The target is a YopX domain-containing protein from a Bacteroidota bacterium, and the sequence used here may be just one domain of it. Its binding site is a hydrophobic patch spread over strands and a helix, with polar and charged loops around the rim.

Target sequence: MGSRFKFKAWDKDKKLLIRPGNVSFQKGELVIPNCVILQYTGFVDKLGQEIYEDDILLIGDIKYHVFWDNQEHTWNYKSQSQSIKMNRVFALTTVIGYNAYERGEKE

Starting minibinder, 68 residues: QTIEELLDEGVPNFGPIAFDYAIANGLENKGVKNKEELEKLLKKYPSVKAFYDSWMKDLTEILKKEEQ

The two are predicted to dock like this:
Amino acid sequence: MGSRFKFKAWDKDKKLLIRPGNVSFQKGELVIPNCVILQYTGFVDKLGQEIYEDDILLIGDIKYHVFWDNQEHTWNYKSQSQSIKMNRVFALTTVIGYNAYERGEKE
Amino acid sequence: QTIEELLDEGVPNFGPIAFDYAIANGLENKGVKNKEELEKLLKKYPSVKAFYDSWMKDLTEILKKEEQ
């Protein structure tokens, strides 16, 4: 059973998504200089790949953006018209396409 | 939880997907809130029905593989 406290980092200078080796916490927060921290959601896709914050999921040609909803305190997926709480059934029918930072869709 | 029970949960989850699929293909759709509305959409648009059937087949295969 894997840890639910997993993350990736977007390096803003190198414009690369990395798995950080050394991390620090400052005032209870995970901090890596010049990086945006992306949390593991606890969900996996159709291929068993772990879904991370701001991942773009694919079902056919339809894209869904994975994000943390601060009002609901849940992981959600959204299209241009809807935002819905993540669940295992939905996630298992998707394939991770890319992360939003990788294609300049988030800064 | 049985495969049949998980597949029944799939119907509520496919409603949002069917809505987005219909929009992407220029089909009229005001939303799917329950099984009855989903079934009406599937009967109205054969393309949505084909997509649903493919989606359910894929999900069923994944769940059966996990059951082993």

On the target, the strands supply I59, I62, Y64 and I84, and the helical part supplies R88, V89, F90, L92 and T93. The binder meets them with helix 1 and helix 3. Both chains have an I62, so watch which is meant; mutations always refer to the binder. All structures and binding effects below come from computation, not from measurement. Each candidate is compared with the parent sequence, meaning the best design up to that point.

Should F51N+I62S be made, recognition of the target is predicted to deteriorate sharply. In the parent sequence, binder F51 rests on target I59, and binder I62 lies against target K46 and L92. Both mutations replace a hydrophobic side chain on helix 3 with a smaller polar one, and the candidate has no reliable bound structure. Lost nonpolar packing is the likely cause, though either mutation could be responsible.

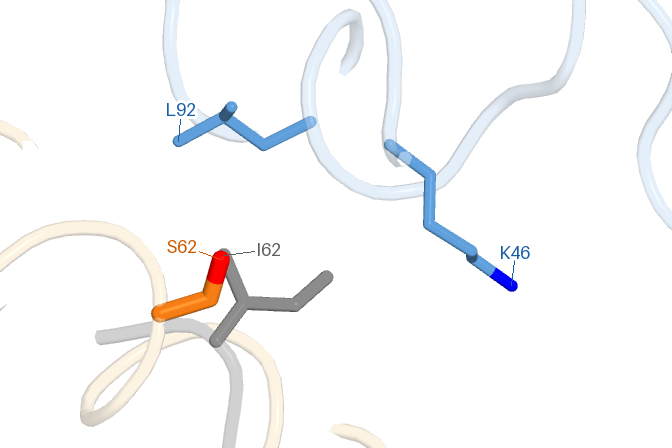
I62S overlaid on the parent's pose near target K46 and L92, with the old side chain gray, the new one orange and target residues blue. These views use one predicted model apiece and draw its polar contacts as dashes; the text counts only contacts that most of the models share.

Variant P12I+G31P+W55Y is predicted to be affinity-enhancing. Binder positions 12, in helix 1, and 31, in a loop, make no lasting contact with the target before or after. On helix 3, tyrosine keeps tryptophan's packing and hydrogen bond with target T93 while trading V89 for I59. Elsewhere, binder I17 moves from target I59 and F90 to Y64, binder F51 gains target I62, binder I62 gains target T93, and binder N13 loses its hydrogen bond to target N87. The smaller ring may let the helices settle differently, but the other two mutations could also act through the fold. All three are carried into the new parent sequence.

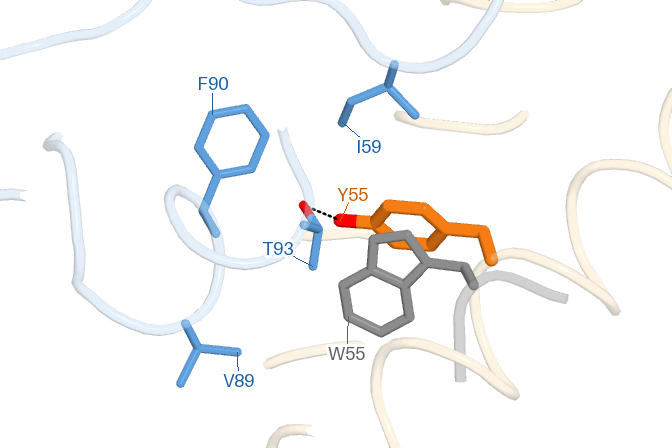
W55Y with target I59, V89, F90 and T93.

Bearing N13S+D20K+A24L, the binder is expected to bind the target far less strongly. Binder N13 and A24 only graze the target, whereas D20, also on helix 1, sits against target I62 and Y64 and hydrogen-bonds to Y64, S79 and S81. A carboxylate suits that cluster of hydroxyls, and lysine is longer and cannot accept their hydrogen bonds. That makes D20K the main suspect, although there is no dependable complex to inspect.

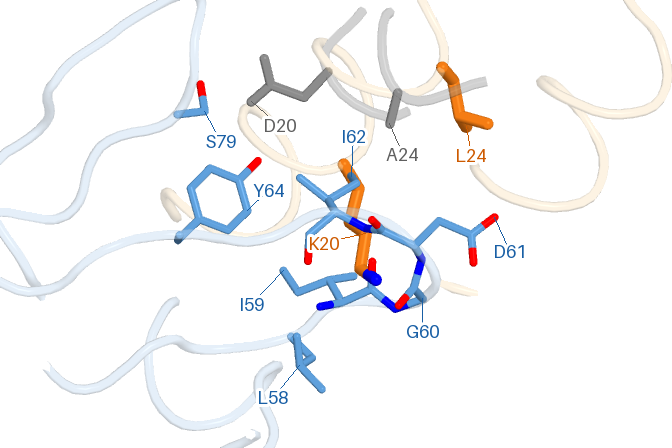
D20K and A24L overlaid on the parent's pose near target D61, I62, Y64 and S79.

A24K+E67A, when placed in the parent sequence, leaves predicted binding about where it was. Lysine at binder position 24 reaches far enough to lie against target D61, which alanine hardly met, but it forms no salt bridge. Position 67 on helix 3 has no persistent contact in either form. The parent sequence stays as it is.

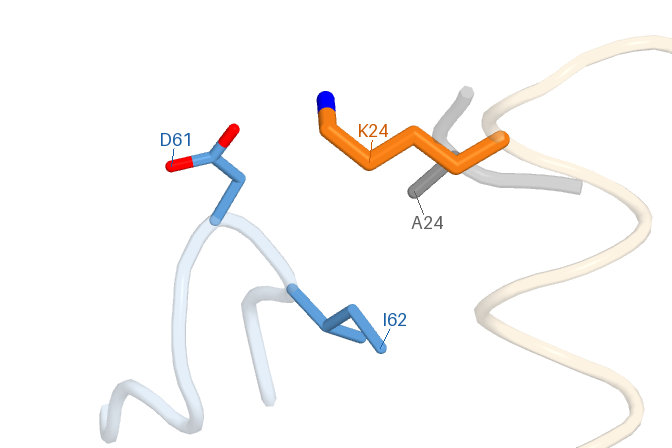
A24K beside target D61 and I62.

Binding is computed for F14M+L63E, which hurts it badly. Binder F14 on helix 1 normally meets target F90, and binder L63 on helix 3 covers target V89. The candidate cannot be placed on the target with confidence. Plausibly, flexible methionine is a poor substitute for an aromatic ring, and glutamate is costly to bury against valine, but these effects cannot be separated here.

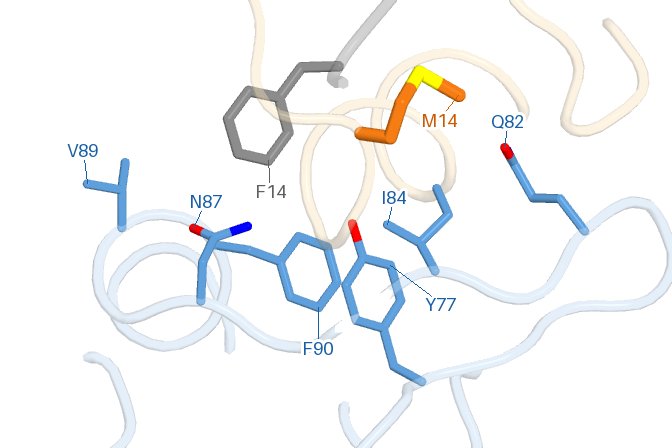
F14M overlaid on the parent's pose near target I84, N87, V89 and F90.

Should I23L+N25D be made, modelled recognition deteriorates severely, and no convincing complex emerges. Both positions are at the margin of the interface on helix 1, with I23 brushing target Q80 and S81, and N25 brushing target D61. Such light contacts do not explain so large a loss, although repulsion between the new aspartate and target D61 may contribute.

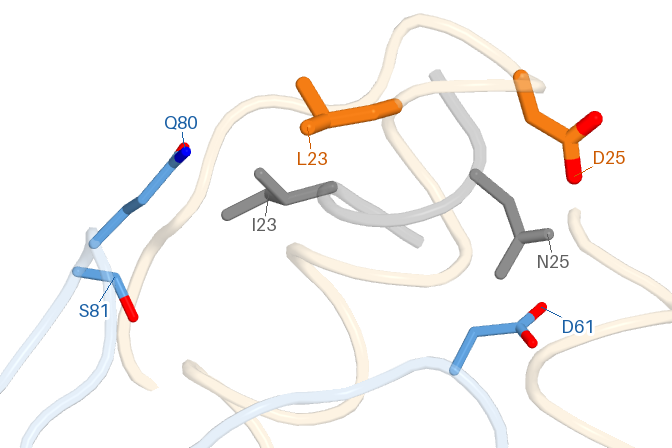
I23L and N25D overlaid on the parent's pose near target D61, Q80 and S81.

Variant F14M+I17M+D58Y is predicted to be strongly affinity-lowering. In the parent sequence, binder F14 contacts target F90, binder I17 contacts target Y64, and binder D58 on helix 3 lies just within reach of target K46. The candidate's own contacts are uncertain. It exchanges two well-shaped hydrophobic side chains for floppier ones and removes an acid near a lysine. Both candidates containing F14M fare badly, which suggests that the ring matters without isolating it.

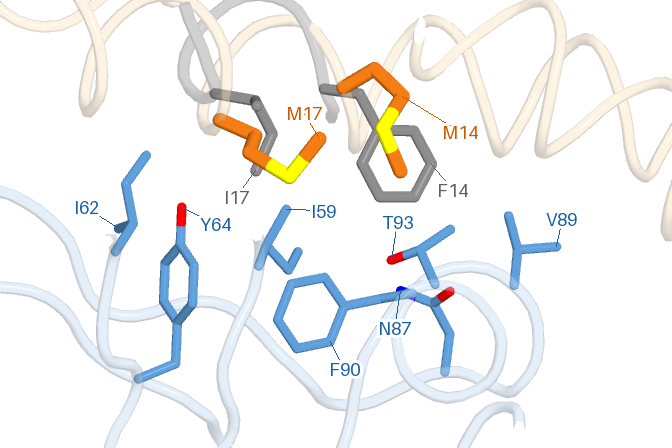
I17M and F14M with target I59, I62, Y64, V89 and F90.

Bearing N13R+F14H+D20E, the binder is modelled as binding much less strongly, with no trustworthy placement. Arginine adds bulk where binder N13 skims target Y77, I84 and N87, and histidine offers target F90 a more polar ring. Glutamate keeps the charge of binder D20 but adds a methylene, which could push the carboxylate out of register with the target's hydroxyls. Any of the three might account for the loss.

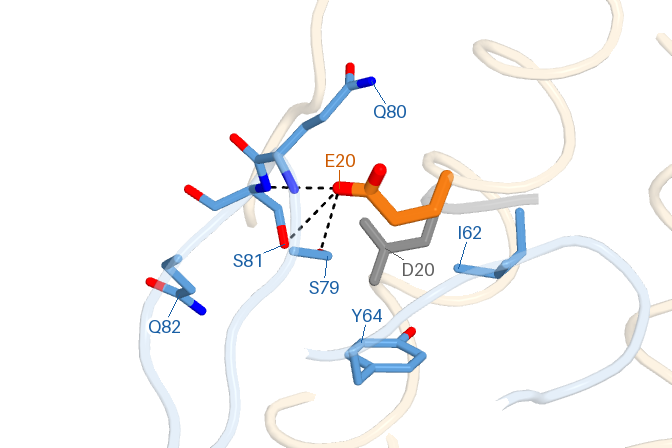
D20E with target I62, Y64, S79, S81 and Q82.

N25K+Y55W, placed in the parent sequence, shifts predicted binding unfavorably. Binder K25 gains a salt bridge to target D61, and the restored tryptophan keeps tyrosine's contacts with target I59 and T93, hydrogen bond included. Meanwhile, binder D20 loses its packing against target I62. Perhaps the larger ring disturbs the fit, and a salt bridge at the rim, competing with water, is worth too little to compensate. Neither mutation is kept.

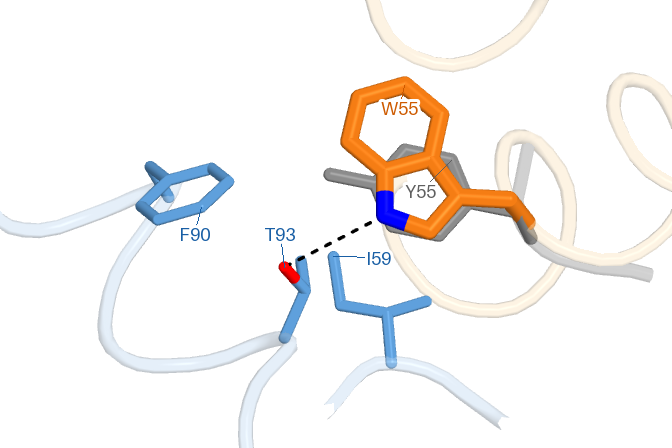
Y55W with target I59, F90 and T93.

Binding is modelled for F51N+D58F, which hurts it greatly. Binder F51 spans target I59 and I62 in the parent sequence, a nonpolar surface that asparagine is ill suited to cover. D58F puts a hydrophobic ring where the acid lightly touched target K46. No clear binding mode results. Since F51N appears in two heavy losses with different partners, the ring at 51 is probably important.

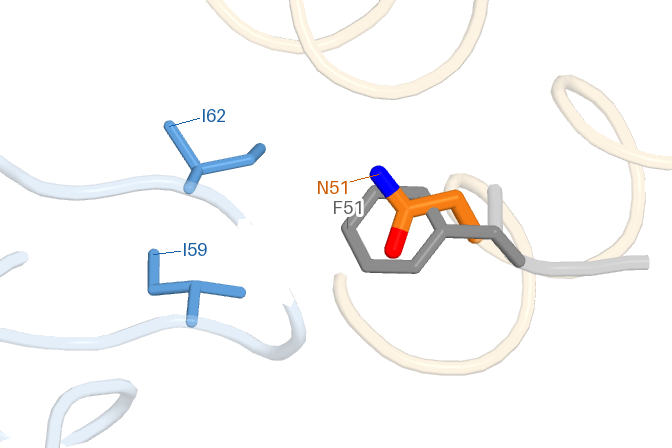
F51N overlaid on the parent's pose near target I59 and I62.

Should A24R+I62V be made, recognition is expected to deteriorate. Binder R24 lies against target D61 and forms a salt bridge with it, and binder I12 picks up target V89. However, valine at binder position 62, one carbon smaller than isoleucine, holds target L92 and lets go of T93. One reading is that the lost packing outweighs the gains. Again, a salt bridge to target D61 is not enough to improve a candidate.

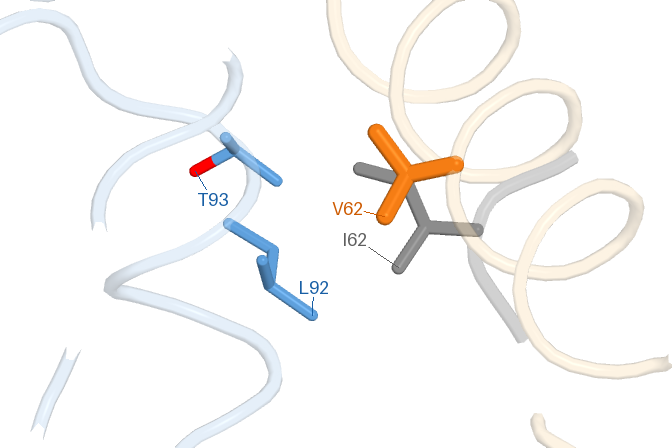
I62V with target L92 and T93.

Variant Y21K+L59N is computed to be severely affinity-lowering. Binder Y21 on helix 1 leans on target I62, and binder L59 on helix 3 sits loosely by target V89 and T93. With lysine and asparagine there, the bound arrangement is unresolved. Both mutations make the binding face more polar, which probably suits this patch poorly and may also loosen the binder's own core.

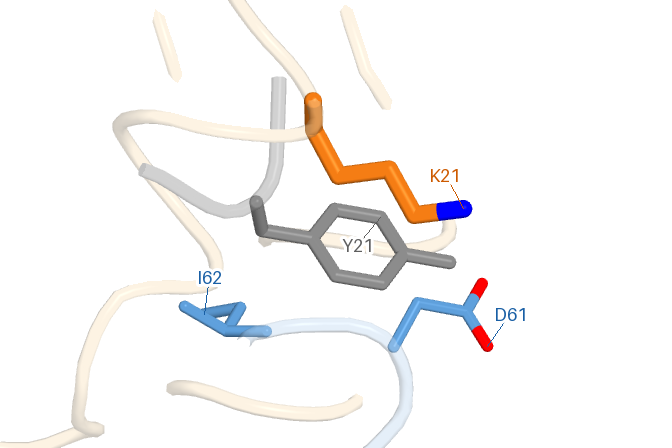
Y21K overlaid on the parent's pose near target D61 and I62.

Bearing D20N+Y55A+E66M, the binder is predicted to hold the target far more weakly, and it finds no dependable position. D20N removes the charge facing target Y64, S79 and S81. Y55A deletes the ring that meets target I59 and T93. E66M, on helix 3, replaces a glutamate that lies along target R88 and L92 and pairs with the arginine's charge. With three interactions altered together, none can take the blame alone.

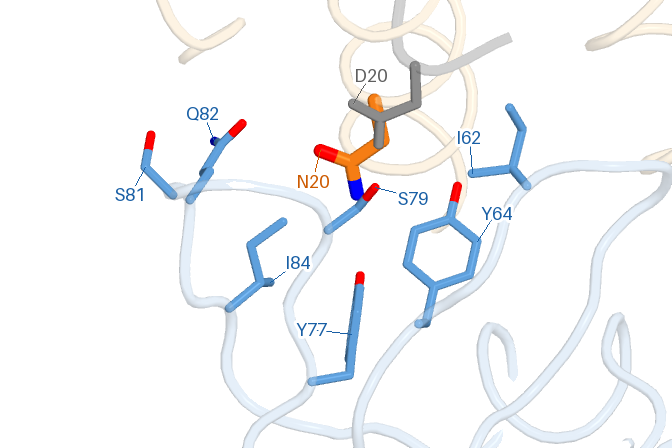
D20N with target I62, Y64, S79, S81 and Q82.

D20R+L59N+I62L, placed in the parent sequence, shifts computed binding very unfavorably. Arginine brings a long cation to the target's hydroxyl cluster, asparagine puts an amide near target V89 and T93, and leucine changes the branching against target L92 and T93. The new contacts cannot be read reliably. Every candidate that replaces binder D20, whether with K, E, N or R, fares much worse, so both its length and its charge may matter, though each carries other mutations too.

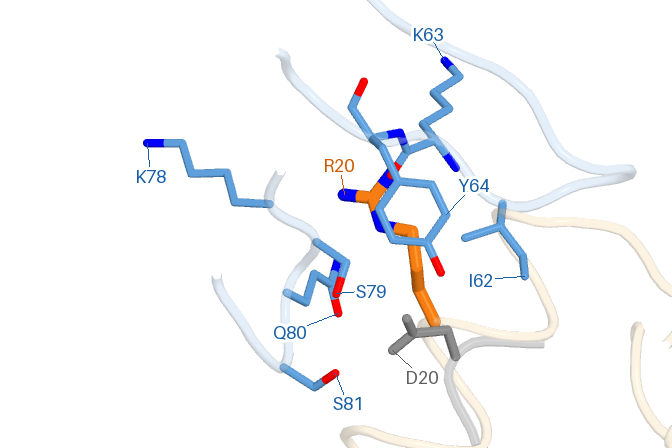
D20R overlaid on the parent's pose near target I62, Y64, S79 and S81.

Binding is computed for P16L+E66L, which neither helps nor hurts appreciably. On helix 1, leucine keeps proline's contact with target Q82 and adds I84. On helix 3, L66 retains target L92 but gives up both the packing and the salt bridge with R88. The two effects may cancel, or both may be small; either way, that salt bridge looks dispensable in this setting. The parent sequence is unchanged.

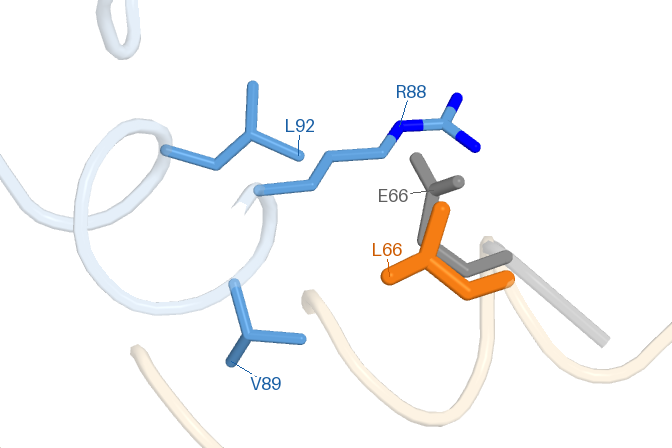
E66L with target R88, V89 and L92.

Should A24K+N34S be made, recognition of the target is predicted to improve greatly. Binder K24 again rests against target D61, while loop position 34 has no stable target contact as either residue. Elsewhere, binder E9 gains target V89, and binder N13 meets target F90 and recovers its hydrogen bond to N87. Binder P16 loses its packing on target Q82, D20 its hydrogen bond to target S81, and Y55 its contact with target I59. Because A24K+E67A made little difference, the lysine alone is an unlikely explanation. S34 might adjust the loop and the helices it connects, or E67A might have masked a benefit; the contacts do not settle it. Both mutations are kept.

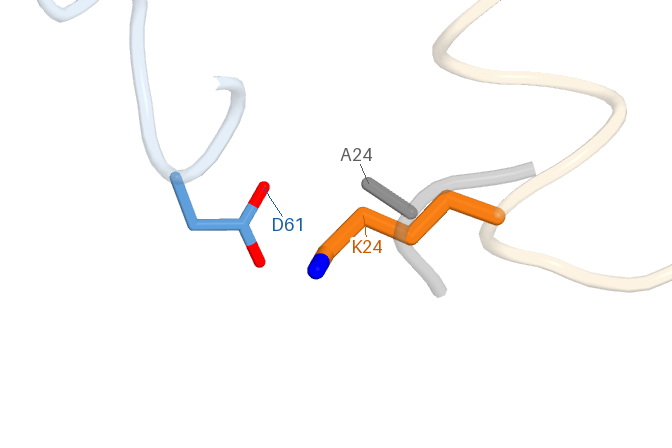
A24K beside target D61.

The best design overall is therefore P12I+A24K+G31P+N34S+W55Y, which has a confidently modelled interface and is predicted to bind far better than the starting design.

Final sequence: QTIEELLDEGVINFGPIAFDYAIKNGLENKPVKSKEELEKLLKKYPSVKAFYDSYMKDLTEILKKEEQ

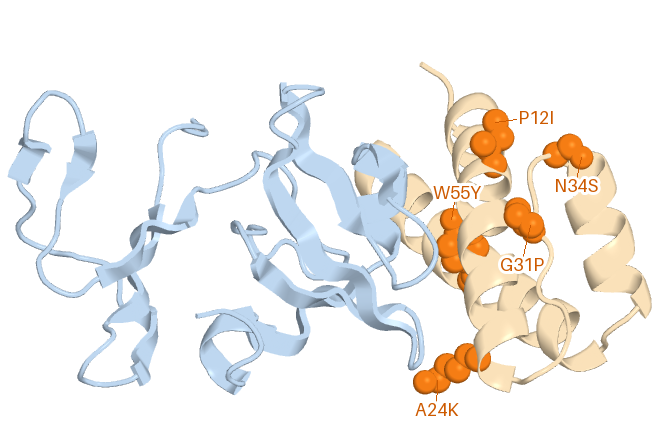
The whole final complex, with the target pale blue, the binder pale orange and the side chains that differ from the start as orange spheres.

For this target, the predictions favor a hydrophobic binding face with one short acid set into it. That acid is binder D20, which in the final model hydrogen-bonds to target Y64, S79 and Q82. Around it on helix 1, they favor I17 against target I59, Y64 and F90, aromatic rings at binder positions 14 and 21, and the amide of N13 beside target N87. On helix 3, they favor F51 over target I59 and I62, tyrosine at 55 against target T93, and full-sized aliphatic side chains at binder positions 59, 62 and 63 along the target's helix. Since the mutations came in groups, these preferences are inferences.

At the rim, the favored design pairs binder D58 with target K46, E66 with target R88, and K24 with target D61, but extra salt bridges do not appear to make up for poorer packing. The predictions argue against replacing binder D20, shrinking the hydrophobic side chains at 51 and 62, making the central face more polar and, more tentatively, placing an acid next to target D61.